The target is acylphosphatase from Physcomitrium patens.

Target sequence: MKGRSDHRMRSRGPDRNSNSKNVHVIISGQVQSVFYRKWTIENATKLCLNGWVRNCKDGTVEAVFSGKPSAVDHILDKCKTGPIRARVANVKVIMAVGPPKKGFHQIG

Starting minibinder sequence: QDEPLDKEELKEVREFVKGDIEEVKRYVRRLVEVGALNPARQVLGVLDSLSESDRREIVDVYEEALRAAQ

Here is the predicted structure of the unmutated complex.
Amino acid sequence: MKGRSDHRMRSRGPDRNSNSKNVHVIISGQVQSVFYRKWTIENATKLCLNGWVRNCKDGTVEAVFSGKPSAVDHILDKCKTGPIRARVANVKVIMAVGPPKKGFHQIG
Amino acid sequence: QDEPLDKEELKEVREFVKGDIEEVKRYVRRLVEVGALNPARQVLGVLDSLSESDRREIVDVYEEALRAAQ
Repeated sequence: MKGRSDHRMRSRGPDRNSNSKNVHVIISGQVQSVFYRKWTIENATKLCLNGWVRNCKDGTVEAVFSGKPSAVDHILDKCKTGPIRARVANVKVIMAVGPPKKGFHQIG
Repeated sequence: QDEPLDKEELKEVREFVKGDIEEVKRYVRRLVEVGALNPARQVLGVLDSLSESDRREIVDVYEEALRAAQ
């Protein structure tokens, strides 16, 4: 019998230790008007990350990624390229914050 | 890092490579610089609509970037 996709790991408690990584990221370059936010939502969702993404008035994209350290590291690497038309100059991790709401979404 | 482009991403790349060659070169160079070598090679694999001269220029950029990264 093929396994059900309903086997949940959701009973894990809040990640208050090294089992979870939470990063706040500022992405600079030609990163707005290139579908960066849509791209980020798609990729973070595939990686089962929680957090959000938004455009900033200064032309940067800001995001929070929270989840498995390997998944967080993975999306940080992908952000160096971003969507195909982006010209990413820098991906800056500025601080770790507490875990965001479940899910990954656009704000602002 | 080296995770291949998925089907939808490759579909976008197929259209992208028909455009400005300098943007294609920039994208390939960036992929190599960040260690996304499988994605870079996938881009090289979808250049069949380009002239042999344009394809060669893009392959040269890939090879130069690869050498610079090592």

Every structure and outcome described here was computed, and none has been confirmed by experiment.

The first design swapped the binder's Asp6 to Glu, at a loop position that formed a salt bridge with the target's Lys46. Computed binding held steady, and the starting sequence remained the template, the best design so far and the base for further swaps. Glu kept the bridge, so its extra length seemed to matter little.

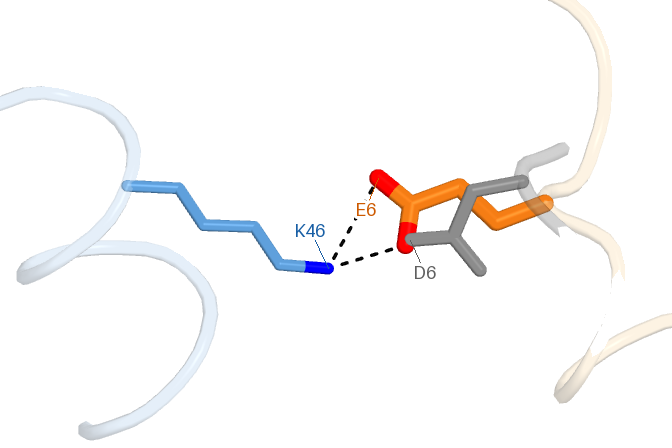
Asp6 to Glu beside target Lys46, with the old side chain gray, the new one orange and the target blue. Here and below, any dashes link polar atoms that lie close in one sampled model; only those that persist from model to model count as bonds in the text.

In the binder's first helix, Glu9 to Trp replaced a salt-bridge partner of target Lys78. The design ranked worse. It could not be placed reliably on the target, perhaps because a bulky, neutral ring cannot supply the lost charge pair.

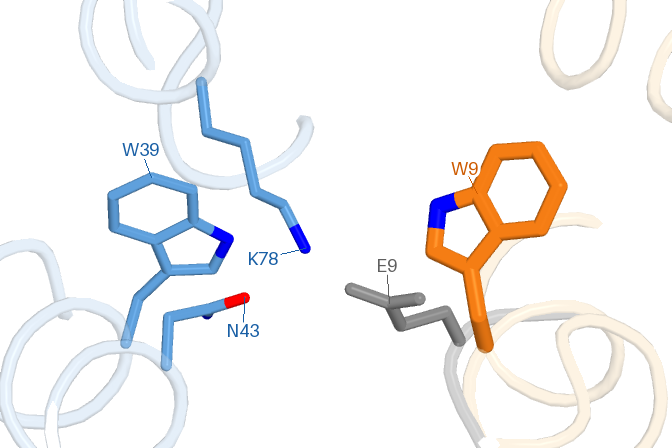
Glu9 to Trp, overlaid on the template's pose, with target Trp39, Asn43 and Lys78.

One helical turn along, Glu12 to Asn changed a residue that rested against target Ile84. Computed binding went down. No dependable arrangement emerged, leaving open whether lost charge or lost length was responsible.

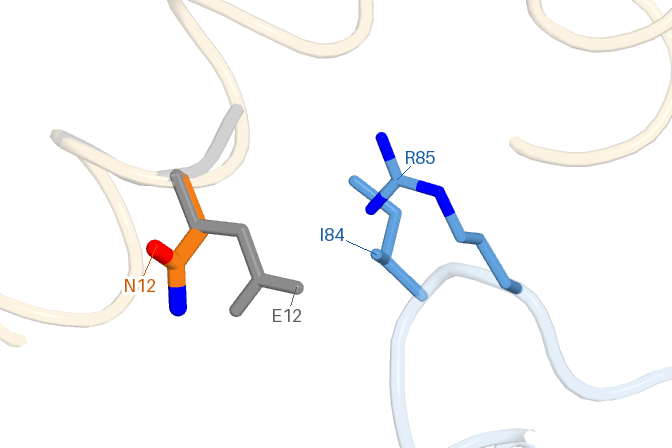
Glu12 to Asn, overlaid on the template's pose, with target Ile84 and Arg85.

The next design combined Phe16 to Glu in the first helix with Glu23 to Met in the second. Phe16 had lain against target Ile84, and Glu23 had paired with target Arg87. Together the swaps were predicted to stabilize the complex, and both entered the template. Glu16 still touched Ile84 and bridged to target Arg85, Met23 settled against both, and binder Arg30 gained contact with target Thr81. Either the new charge pair or the nonpolar packing could have helped.

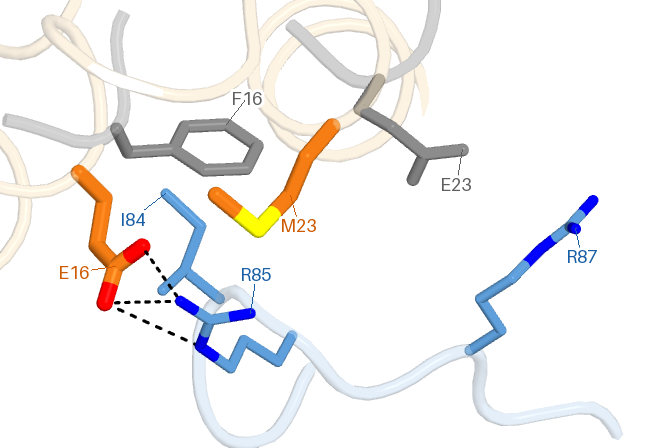
Phe16 to Glu and Glu23 to Met, with target Ile84, Arg85 and Arg87.

Glu9 to Phe removed the binder's charge opposite target Lys78. This ranked worse than the new template. The ring lay against the target's Trp39, Pro83 and Ile84, while binder Tyr27 gained contact with Pro83 and a hydrogen bond to the target's Gly82 backbone. Apparently the added contacts did not repay the lost salt bridge.

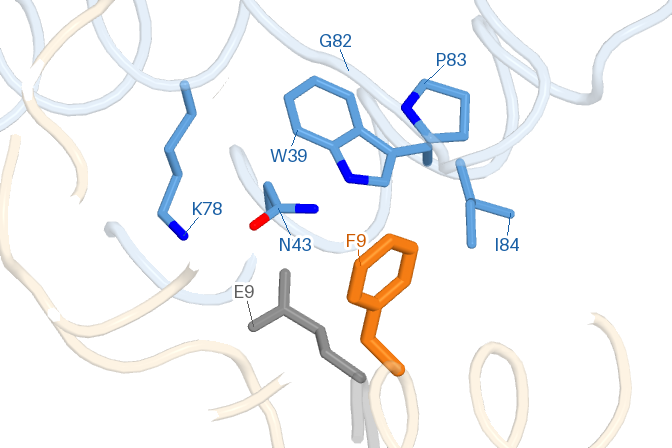
Glu9 to Phe, with target Trp39, Lys78, Pro83 and Ile84.

Glu16 to Phe restored the binder's original residue, giving up the bridge to target Arg85. Computed binding was essentially unchanged, and the template kept Glu16. Phe leaned on target Ile84 and Arg85, and binder Glu9 gained a hydrogen bond to target Trp39. Since this design differed from the start only by Met23, that swap probably accounted for the earlier gain.

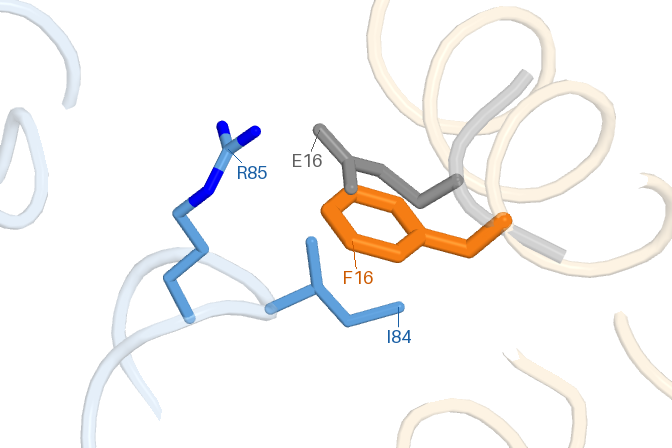
Glu16 to Phe, with target Ile84 and Arg85.

In the second helix, Arg30 to Gln altered a residue that hydrogen-bonded to the backbone of target Lys80 and touched target Thr81. The swap was predicted to destabilize the complex severely. The binder's placement became uncertain; the shorter, neutral Gln may have been unable to reach that backbone.

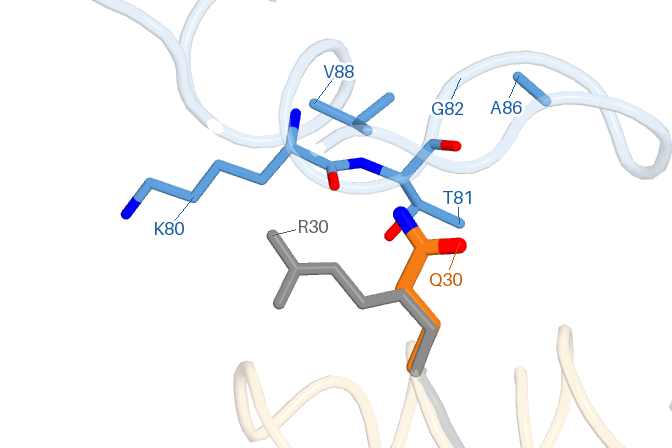
Arg30 to Gln, overlaid on the template's pose, with target Lys80, Thr81 and Gly82.

Glu3 to Ile changed a binder loop residue lying against target His74. Computed binding went up, and Ile3 joined the template. It kept the His74 contact, while binder Asp6 added packing against target Lys46. A branched, nonpolar side chain plausibly suited the histidine ring better.

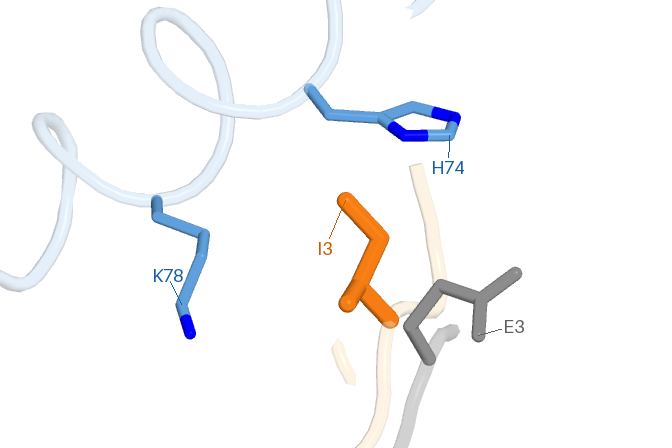
Glu3 to Ile, with target His74 and Lys78.

Glu9 to Ile and Glu16 to Asp came together. On the target, Glu9 had engaged Trp39 and Lys78, and Glu16 had met Ile84 and Arg85. The design ranked far worse and had no reliable pose. Earlier results made the loss of Glu9 a likely cause, though the shorter Asp16 may have contributed.

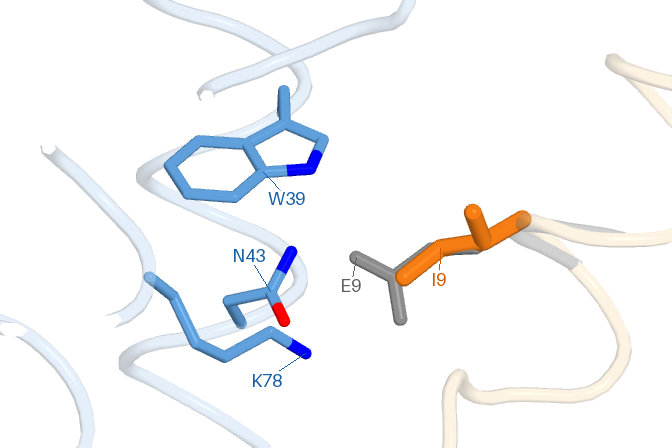
Glu9 to Ile, overlaid on the template's pose, with target Trp39, Asn43 and Lys78.

Glu9 to Asp shortened the acid that linked target Trp39 and Lys78 by a single carbon. Computed binding went down sharply. Asp kept the salt bridge but lost the hydrogen bond to Trp39. Elsewhere, binder Glu8 paired with target Lys46, while binder Asp6 and Tyr27 lost their packing against target Lys46 and Thr81, respectively. Charge alone seemed insufficient without the reach to meet both partners.

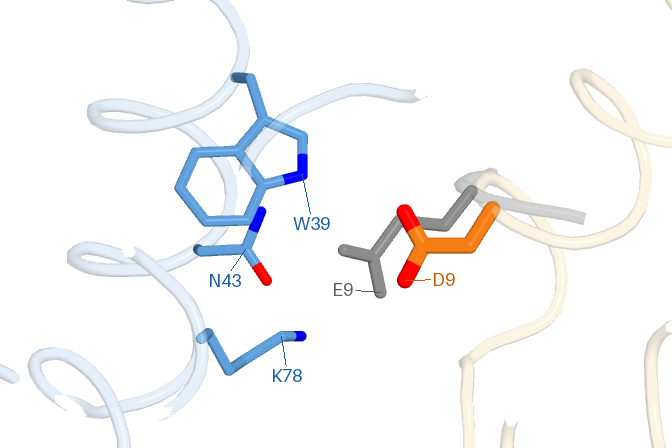
Glu9 to Asp, with target Trp39, Asn43 and Lys78.

Back in the loop, Ile3 to Gln made the residue against target His74 polar again. The swap was predicted to destabilize the complex. Gln still touched His74, but binder Asp6 lost its packing against target Lys46. With Ile ahead of both Glu and Gln, its advantage probably came from nonpolar character more than from removing a charge.

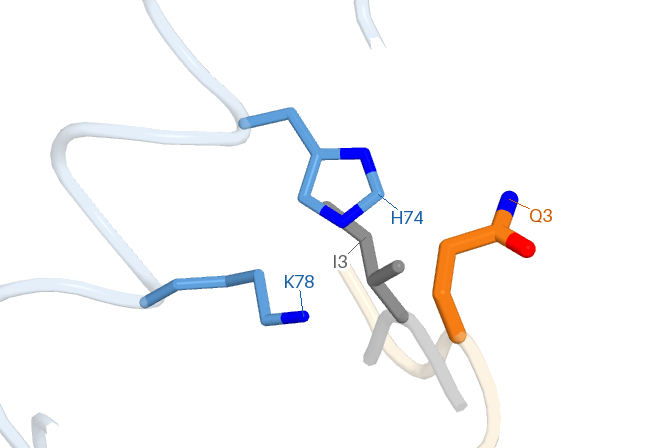
Ile3 to Gln, with target His74 and Lys78.

Glu9 to Gln preserved the length of the side chain between target Trp39 and Lys78 but neutralized it. This design ranked far worse. Gln left both partners and hydrogen-bonded to target Asn43, suggesting that length without charge was also insufficient.

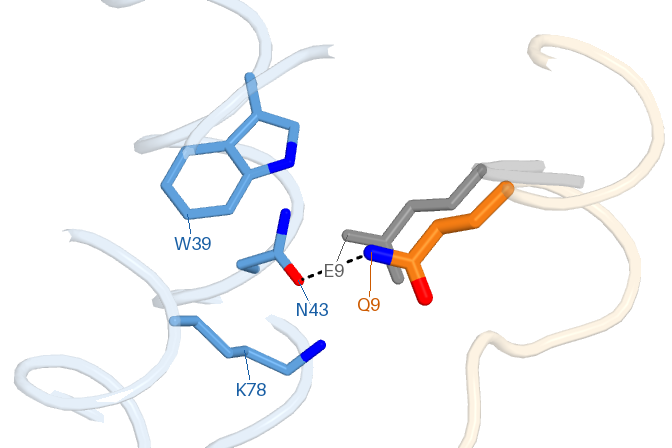
Glu9 to Gln, with target Trp39, Asn43 and Lys78.

Glu15 to Lys reversed a charge in the first helix, at a position with no consistent target contact. The design ranked better and became the template. Lys made no lasting contact either, so the contacts did not explain the gain.

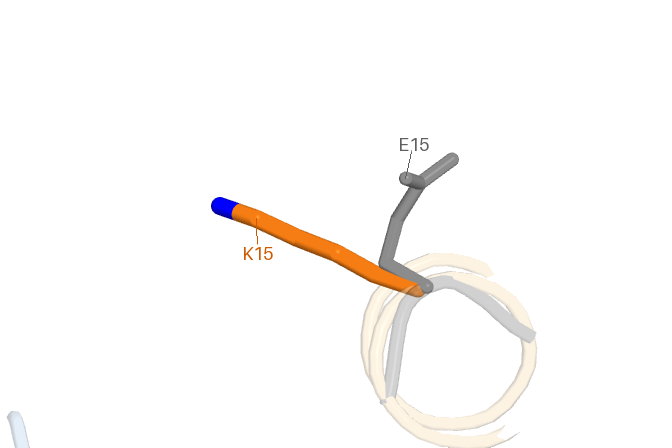
Glu15 to Lys, with no target residue near enough to draw.

Glu12 to Asp shortened a binder residue that by now only grazed target Ile84. Computed binding stayed level, and the template kept Glu12. Asp brushed Ile84 just as lightly. Set beside the Asn result, this hinted that charge mattered more than length here.

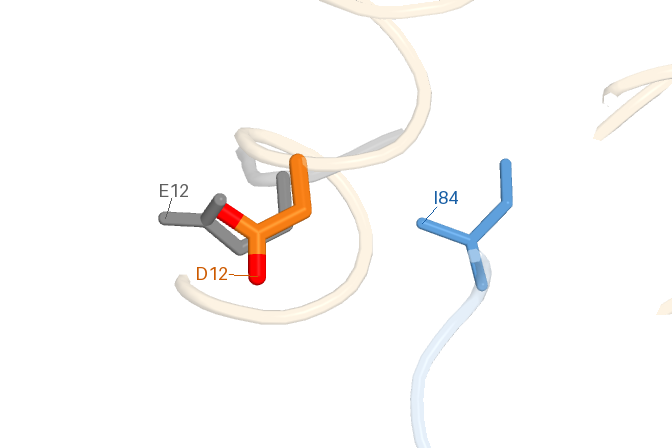
Glu12 to Asp, with target Ile84.

Met23 to Phe replaced the binder side chain nestled against target Ile84 and Arg85. Computed binding went down steeply, and no trustworthy pose was found. Both residues are nonpolar, so the rigid ring may have failed to fit where flexible Met could.

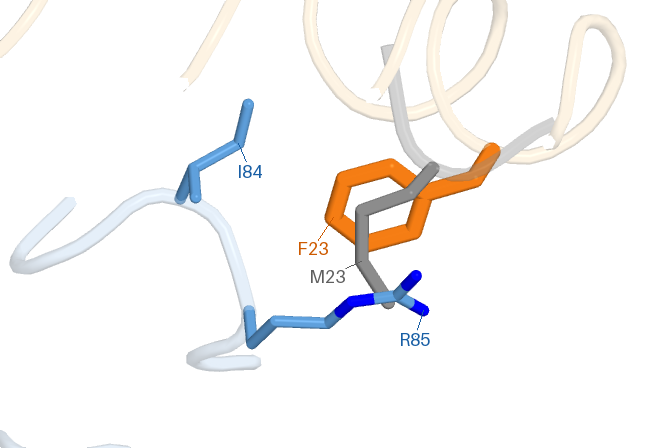
Met23 to Phe, with target Ile84 and Arg85.

Arg26 to Trp and Leu31 to Asn were paired in the second helix. Arg26 had lain against target Arg87 despite their like charges, and Leu31 against target Thr81. The pair was predicted to destabilize the complex greatly. Trp still contacted Arg87, whereas Asn scarcely reached Thr81. Any relief of charge repulsion was apparently outweighed, but neither swap could be blamed alone.

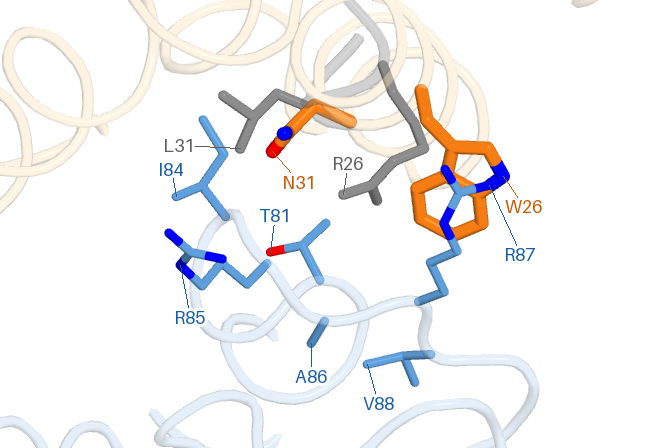
Arg26 to Trp and Leu31 to Asn, with target Thr81, Ile84, Ala86 and Arg87.

Glu12 to Phe and Arg26 to Phe placed rings where the binder had skimmed target Ile84 and pressed against target Arg87. The design ranked far worse, with its placement unresolved. It shared the loss of Arg26 with the previous design, which implicated that residue without isolating it.

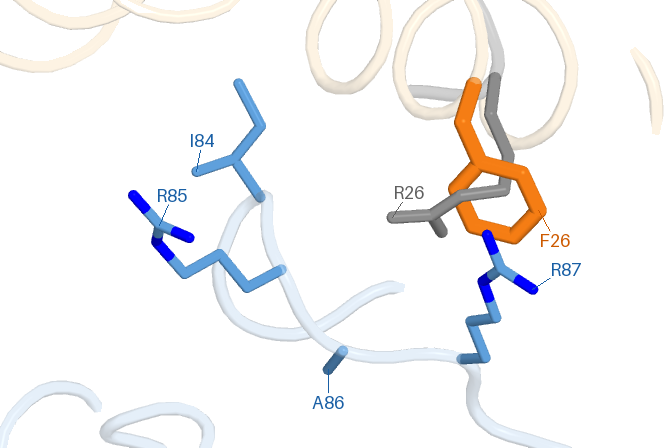
Arg26 to Phe, with target Ile84, Arg85, Ala86 and Arg87.

Asp6 to Ser removed the binder loop's salt bridge to target Lys46. Computed binding went up, and Ser6 was carried forward. Ser made only a glancing contact with Lys46. The bridge appeared dispensable, although the contacts did not show why Ser was preferred.

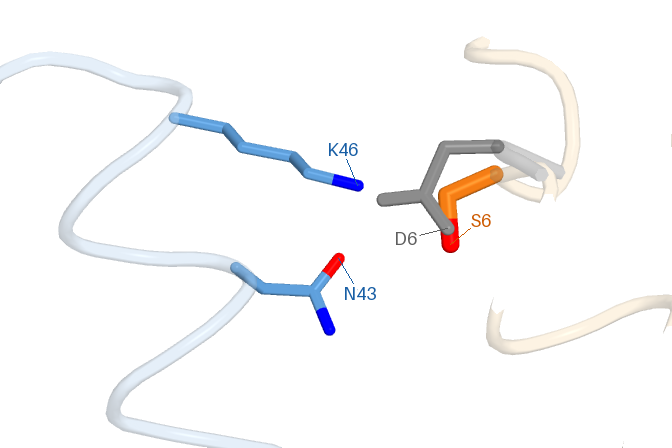
Asp6 to Ser, with target Asn43 and Lys46.

Glu9 to Arg reversed the charge of the residue that paired with target Lys78 and both touched and hydrogen-bonded to target Trp39. The swap was predicted to destabilize the complex markedly. No clear pose emerged, plausibly because Arg would repel Lys78.

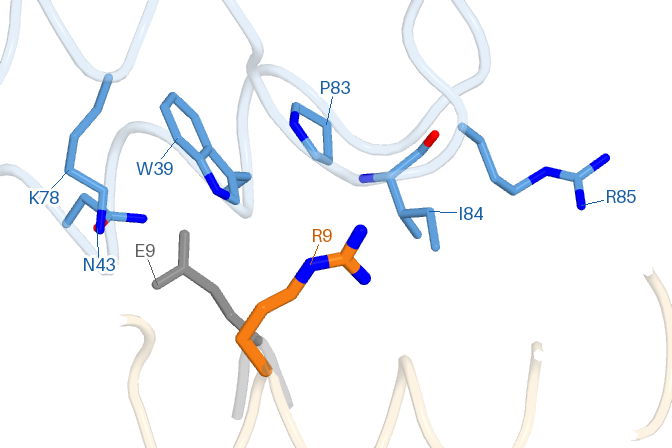
Glu9 to Arg, overlaid on the template's pose, with target Trp39, Asn43 and Lys78.

The best design overall carried Glu3 to Ile, Asp6 to Ser, Glu15 to Lys, Phe16 to Glu and Glu23 to Met. It ranked far better than the start, and its interface was predicted with confidence.

Final sequence: QDIPLSKEELKEVRKEVKGDIEMVKRYVRRLVEVGALNPARQVLGVLDSLSESDRREIVDVYEEALRAAQ

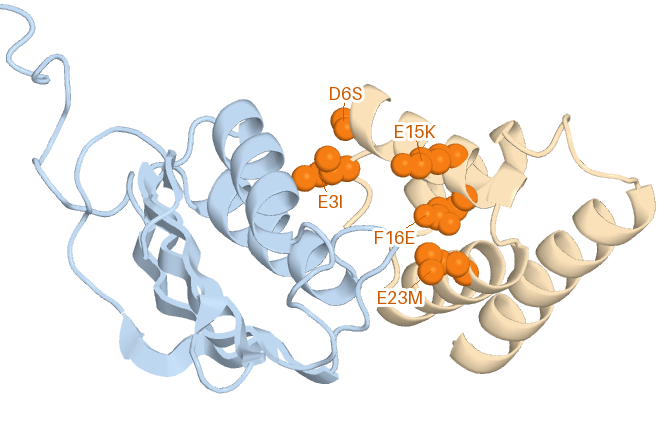
The final complex, with the target pale blue, the binder pale orange and side chains that differ from the start as orange spheres.

Against this target, the predictions most consistently favored Glu at binder position 9, which seemed to have both the charge and the reach to engage target Lys78 and Trp39. They also favored Arg30, hydrogen-bonded to the target's Lys80 backbone, and less certainly Arg26, which in the final model hydrogen-bonded to the backbone of target Ile84 and Ala86. Nonpolar side chains were preferred at two binder positions: flexible Met23 against target Ile84 and Arg85, and Ile3 against target His74. The binder's Tyr27, Leu31 and Val34 completed the packing around target Lys80, Thr81 and Ile84, though none was tested alone.

Binder position 16 accepted Glu or Phe, and position 12 either acid, while Ser6 and Lys15 were favored for unclear reasons. The predictions argued against shortening, neutralizing or reversing Glu9, giving up Arg30 or probably Arg26, and placing Phe at 23, Asn at 12 or a polar side chain at 3.